# Substitutions in a minibinder against a DUF2809 domain-containing protein

The target is a DUF2809 domain-containing protein from Mycobacteriales.

Target sequence: MVSGRSAAWWYCAALALVLGVRATSTLVMGADFAVPGTGWRSVWQLIMVALLVFGVACPHWTDRVALTVGAIYLLATVSEAFDGNTLVAAVPVDMRDRYLHPLFAIAAVVCVLLGRRRARVAV

Starting binder sequence: DDDDGGVEGLFLAFFFSLVIKEMFSFFHEVVEVVREVLRESPGSSPREVVERLRRRLREVNRRYDYFF

Folding the sequences together gives this model.
């Protein structure tokens, strides 16, 4: 069996990079901590980055981290179906996020399941 | 022999391509705004250049406020 980085690991790494860049850019260029405000979106993103970096650093936890983040974005998707403008009354939501949050959730599941299918089929 | 089902692979290729595309697009716009501000500001004070740059870059950042 060739040891390598799983799809779930790449999910964690890529999303950590994207969300980290987005949070840093907003904080540097001027975050608004009103309610709702862009600063709270940066807080959300940094919390996700912390989880994702843990999944990158700890291979034993990668699948669990990916599914946890995916579940969080699935819950966000459901919340946005009822209130498309904010999450938890604090994080402003763009119309495009309503399509991207389900993609984040689906990608987590697909990455974990693909890794598990390959482990079972190998040999 | 290849057991990824095709559909799963296509979805992941699309997902990761989207992530990479959006990251390059953001950085490309930042670079272009910096170039434009510097080109358009002959004779402007350093303070005026910084203020124009900050304003333009906030506008770029706002256009990418969907990727969280």

Every structure and binding outcome described here comes from computation, not experimental measurement.

## D2H, H28R, R63Y and F68M

Together, D2H, H28R, R63Y and F68M give a predicted gain over the starting design, and this mutant becomes the template for further substitutions. Binder positions 2 and 28 make no steady target contact, and Y63 keeps the backbone hydrogen bond to target R96.

At the binder's C terminus, M68 occupies the same pocket as the phenylalanine, including target W44, L87, V91 and H101, and adds backbone hydrogen bonds to W44 and D97. Binder F67 also gains one to target D97, while binder D65 loses its salt bridge to target R22. Flexible methionine may let the tail settle better, although its effect is not isolated.

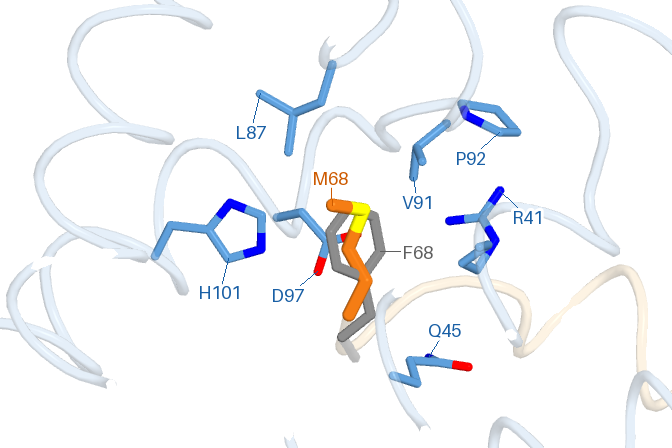
F68M among target R41, Q45, L87, V91, D97 and H101, with the old side chain gray, the new one orange and target residues blue. These views use one predicted model apiece and draw its polar contacts as dashes; the text follows the consensus of the predictions, so the two can differ.

## L12V, F16M, N61S and F67R

Combining L12V, F16M, N61S and F67R causes a large predicted loss, with no reliable binding arrangement. In the template, L12 and F16 of helix 1 cover target residues including V110 and W10, and N61 of helix 2 hydrogen-bonds to target R22, S25 and T26. Shrinking these side chains could weaken both regions, while R67 brings charge to the target's nonpolar V18, L100 and F104.

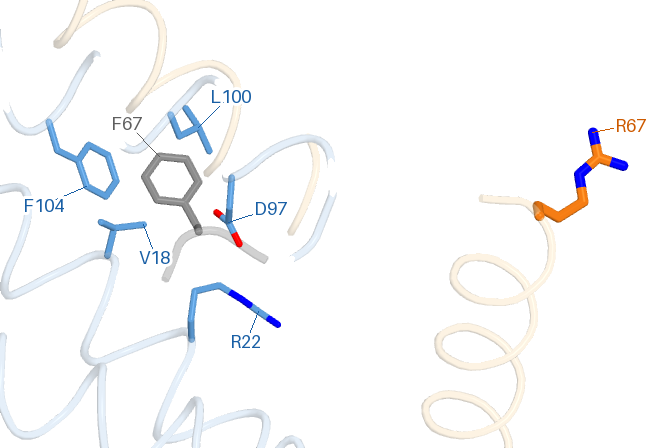
F67R overlaid on the template's pose, near target V18, R22, L100 and F104.

## F16L, M23W, N61Q and M68F

The mutant with F16L, M23W, N61Q and M68F is expected to be a much weaker binder, and its placement is uncertain. Tryptophan may crowd target L17, V18 and V21, where binder M23 lies, and the longer Q61 may misplace its amide. M68F restores the starting residue, so it seems unlikely to explain the loss alone.

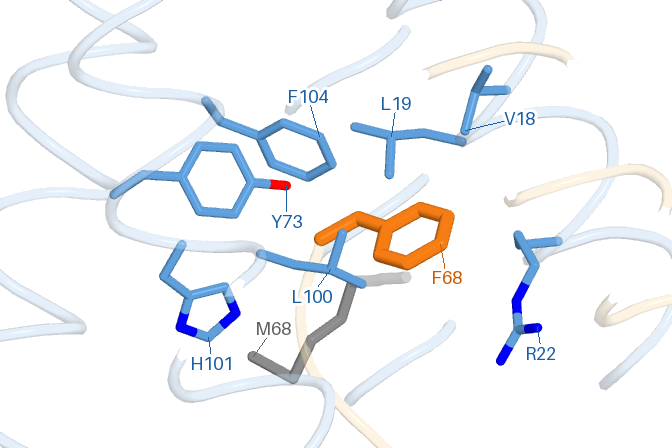
M68F with target L19, R22, Y73, H101 and F104.

## L57V and Y63L

With L57V and Y63L, the modelled interaction gets much weaker and no dependable pose emerges. Both lie in helix 2. Valine is shorter and less helix-friendly than leucine, so it may lose the contact with target M29. Binder Y63 bonds to target R96 through its backbone, so its contacts suggest no clear penalty for leucine.

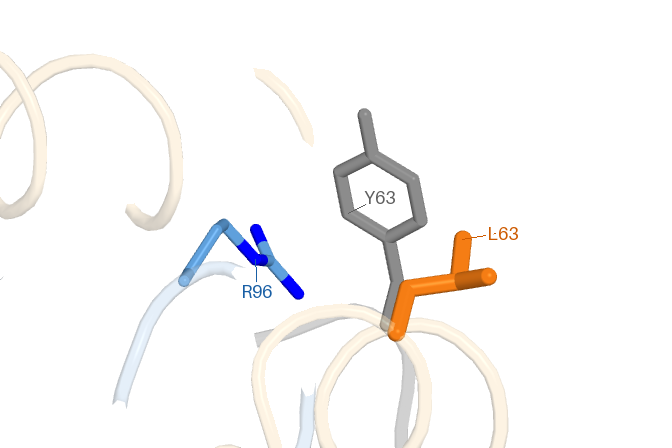
Y63L beside target R96.

## F14I, F15Y, L57K and Y64W

Predicted binding is greatly reduced by F14I, F15Y, L57K and Y64W, leaving the docking unresolved. Binder F14 only grazes the target, and Y64 bonds to target R22 through its backbone. Likelier liabilities are the hydroxyl added at position 15, amid target Y11, L15, L103, F104 and A107, and the lysine charge beside target M29.

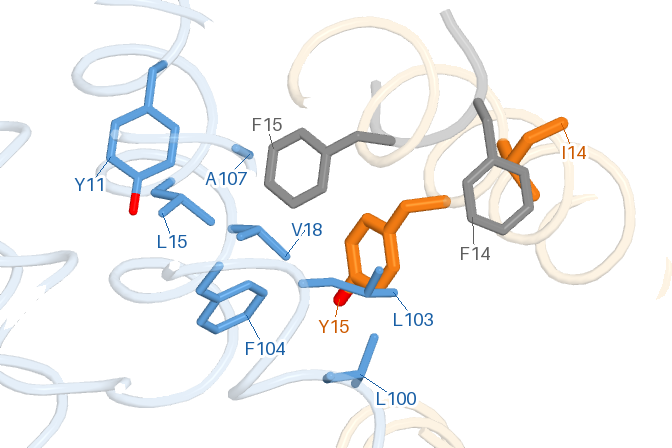
F15Y and F14I overlaid on the template's pose, near target Y11, L15, L103, F104 and A107.

## F67L

On its own, F67L gives a predicted loss. In the binder's tail, leucine still touches target V18 and L100 but loses F104 and the backbone hydrogen bond to D97. Binder L12, F15 and M68 also shed contacts, although D65 regains its salt bridge to target R22. The aromatic ring appears to provide reach that leucine lacks.

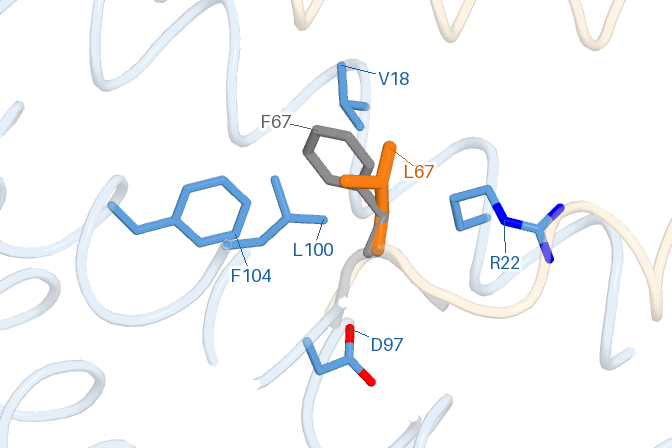
F67L with target V18, D97, L100 and F104.

## F26L

F26L is expected to make a far weaker binder, with no trustworthy pose. The template's F26, in helix 1, rests against target V21. That modest contact does not explain so large an effect, though the ring might also support the binder's fold.

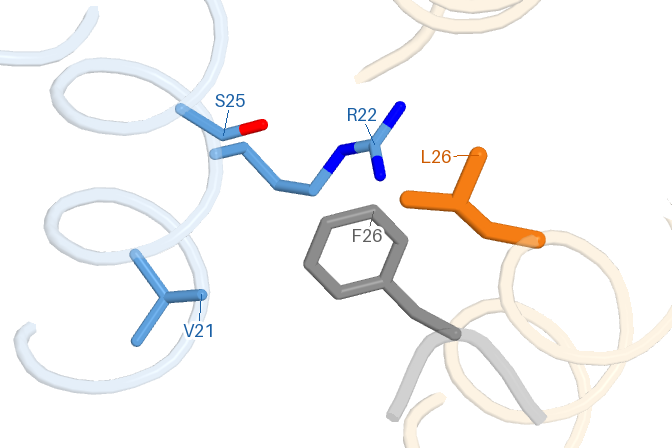
F26L near target V21, R22 and S25.

## F67Y

The modelled interaction becomes much weaker with F67Y, and the binder is no longer reliably placed. Tyrosine adds only a hydroxyl to the ring that meets target V18, L100 and F104. Taken with F67L, this suggests a site that needs the full ring but poorly accommodates a polar extension.

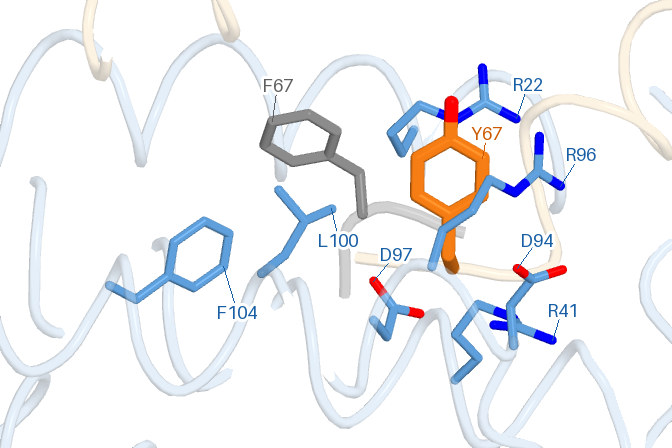
F67Y overlaid on the template's pose, near target R22, D97, L100 and F104.

## L12F and L57S

A large predicted loss follows L12F and L57S, with no convincing complex. Phenylalanine may be too bulky where binder L12 fits against target A107, V110 and C111, while serine offers little nonpolar surface to target M29. Either could be responsible.

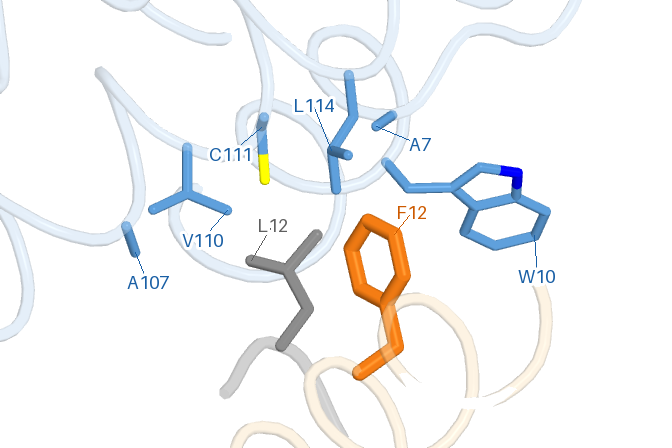
L12F near target W10, A107, V110 and C111.

## N61H

N61H alone sharply reduces predicted binding and leaves the pose undefined. Binder N61 hydrogen-bonds to target R22, S25 and T26 and lies against M29. Histidine is also polar, but its larger ring probably cannot reproduce the spacing of the compact amide's donor and acceptor.

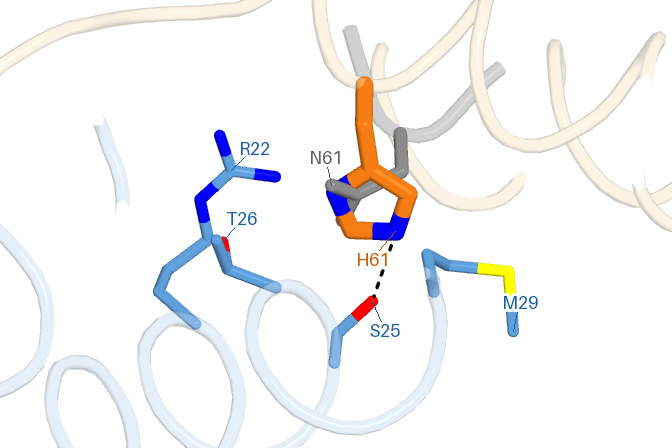
N61H with target R22, S25, T26 and M29.

## F15N, R54K, N61Q and M68Q

The combination of F15N, R54K, N61Q and M68Q is expected to bind far more weakly, and it finds no reliable position. Binder R54 has no steady target contact. The other substitutions replace the ring facing target F104, lengthen the amide facing target S25, and put a polar group into the pocket by target V91, so several causes are plausible.

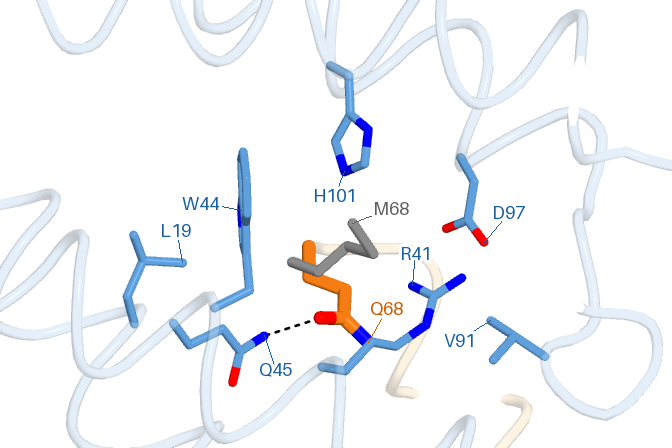
M68Q among target R41, W44, Q45, V91 and H101.

## L12I, L18V, D65S and F67M

For L12I, L18V, D65S and F67M, predicted binding is much reduced and the arrangement is uncertain. Serine cannot maintain binder D65's salt bridge to target R41, and M67 lacks the ring that meets target F104. Beta-branched residues may also unsettle helix 1, although binder L18 has only marginal target contact.

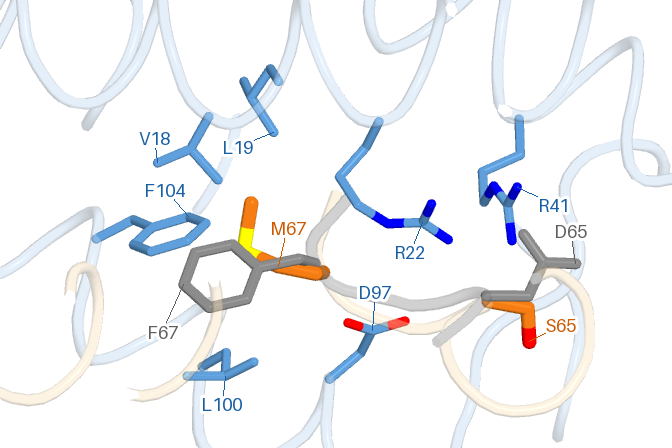
F67M and D65S near target V18, R41, L100 and F104.

## E22H and Y66F

E22H with Y66F is expected to be a stronger binder and becomes the template. The glutamate in helix 1 had no steady target contact, whereas H22 lies against target V18 and R22 and hydrogen-bonds to the arginine. In the tail, F66 keeps the tyrosine's contacts with target D94, R96 and L100, suggesting the hydroxyl is dispensable. Binder F15 and M68 lose touch with target L103 and D97 packing, respectively. The histidine's new contacts may account for the gain, but neither substitution is tested alone.

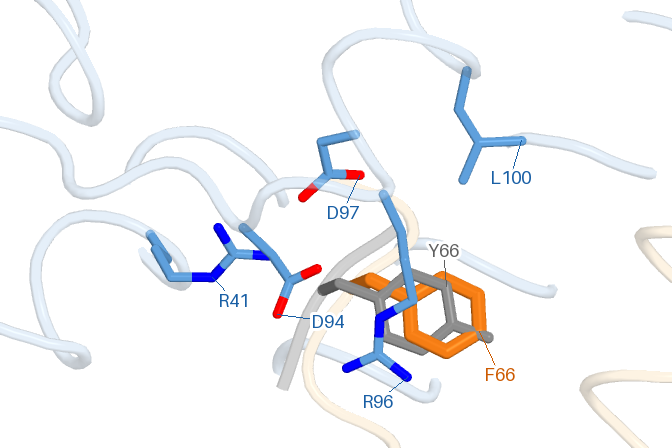
Y66F with target D94, R96 and L100.

## R58W

The modelled interaction gets stronger with R58W, which is carried into the template. This helix 2 position trades a hydrogen bond to the backbone of target M29 for packing against that residue. A broad indole plausibly suits the nonpolar methionine better than arginine does. Binder F15 also recovers target L103, and binder F26 reaches target R22.

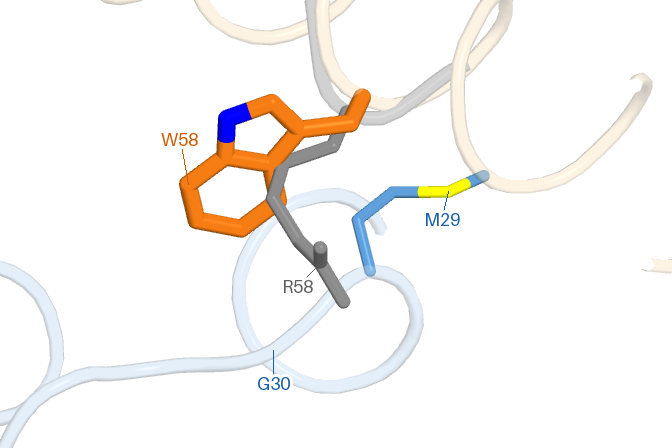
R58W beside target M29 and G30.

## H22Y and F66L

H22Y and F66L together produce a large predicted loss. Binder Y22 preserves the histidine's contacts, but L66 keeps only target D94, losing R96 and L100. Binder L12, M23 and F26 each give up a contact, while N61 and D65 gain bonds to target R22 and M68 reaches target V18. Removing the ring at 66 is the likelier cause, though this is not isolated.

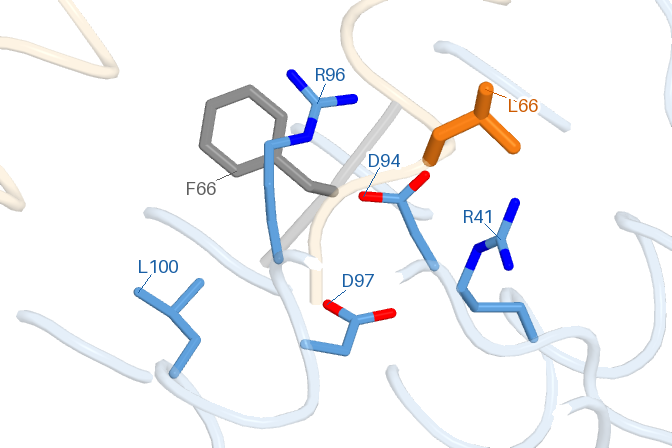
F66L with target D94, R96 and L100.

## L57W and M68S

Predicted binding drops steeply with L57W and M68S, and no credible pose remains. Serine is probably too small and polar for the pocket formed by target W44, L87, V91 and V93. Tryptophan at 57 might also crowd binder W58 at target M29.

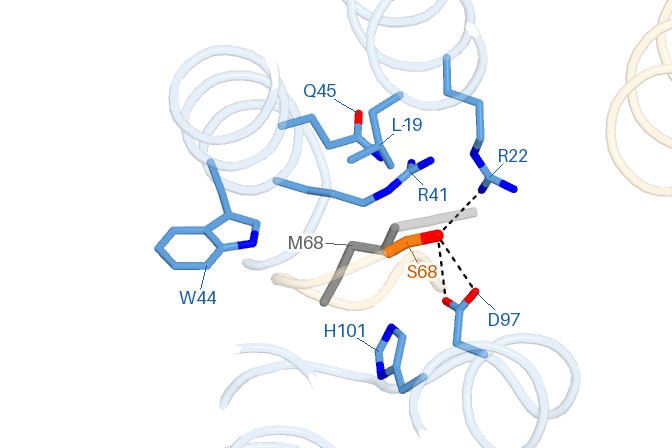
M68S near target R41, W44, Q45 and H101.

## F16Y, H22I, F26W and N61T

With F16Y, H22I, F26W and N61T, the mutant is expected to be a far weaker binder and cannot be placed with confidence. Isoleucine cannot make the histidine's side-chain hydrogen bond to target R22, and threonine removes the amide at 61. The enlarged rings at 16 and 26 may also fit poorly against target A14 and V21, respectively.

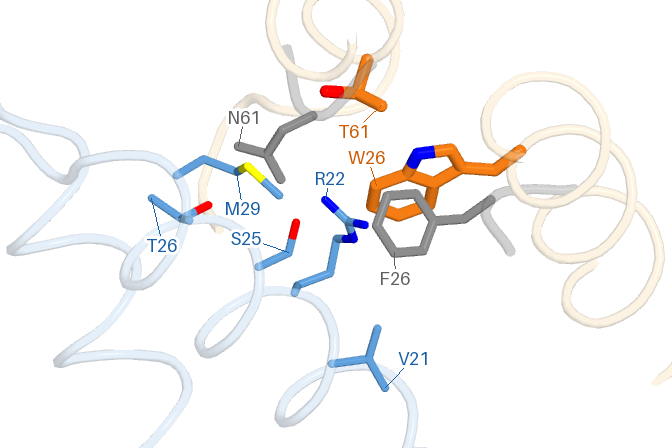
N61T and F26W overlaid on the template's pose, near target V21, R22, S25, T26 and M29.

## F11Q, N61K, Y64D and D65L

F11Q, N61K, Y64D and D65L bring a large predicted loss, without a well-defined complex. Glutamine is a poor match for target L103, I106, A107 and V110, which binder F11 covers. K61 puts positive charge near target R22, and L65 cannot form the salt bridge to target R41. The effect of D64 on a backbone contact is unclear.

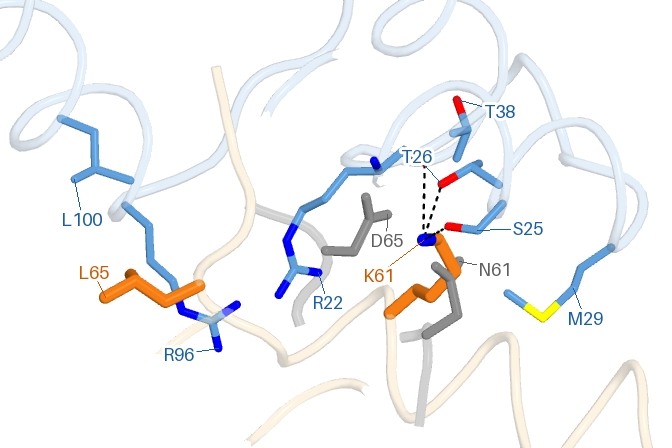
N61K and D65L near target R22, S25, T26, M29 and T38.

## The final design and the target's preferences

The best design carries D2H, E22H, H28R, R58W, R63Y, Y66F and F68M. Its interface is confidently modelled, and it is expected to be a much stronger binder than the starting design.

Final binder sequence: DHDDGGVEGLFLAFFFSLVIKHMFSFFREVVEVVREVLRESPGSSPREVVERLRRRLWEVNRYYDFFM

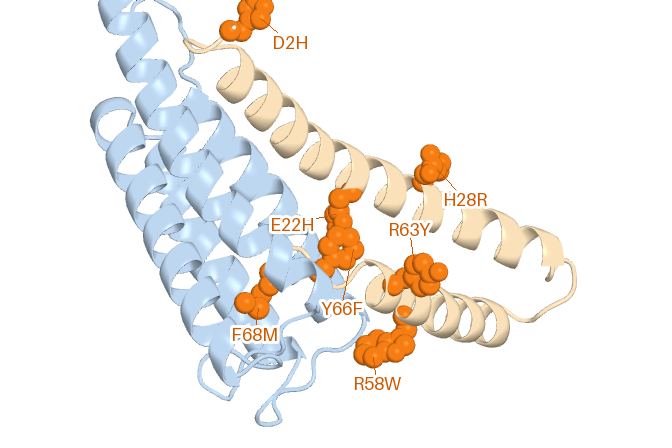
The final complex, with the target pale blue, the binder pale orange and side chains that differ from the start as orange spheres.

The predictions favor a hydrophobic face on binder helix 1, with F11, L12, F15, F16, V19, M23, F26 and F27 covering the target's nonpolar helices. At its edge, binder E8 pairs with target R117, while binder H22 hydrogen-bonds to target R22. On helix 2, they favor L57 and W58 against target M29, and asparagine at 61 for the polar cluster of target R22, S25 and T26. In the tail, they favor an acid at 65 for target R41, phenylalanine at 66 and 67 beside target L100, and methionine at 68 in the pocket by target W44 and V91.

Single substitutions give the clearest support for keeping F26, W58, N61 and F67; the other preferences rest on contacts or combined changes. The predictions argue against shrinking the interface rings, adding polar groups at nonpolar contacts, or changing the amide at 61.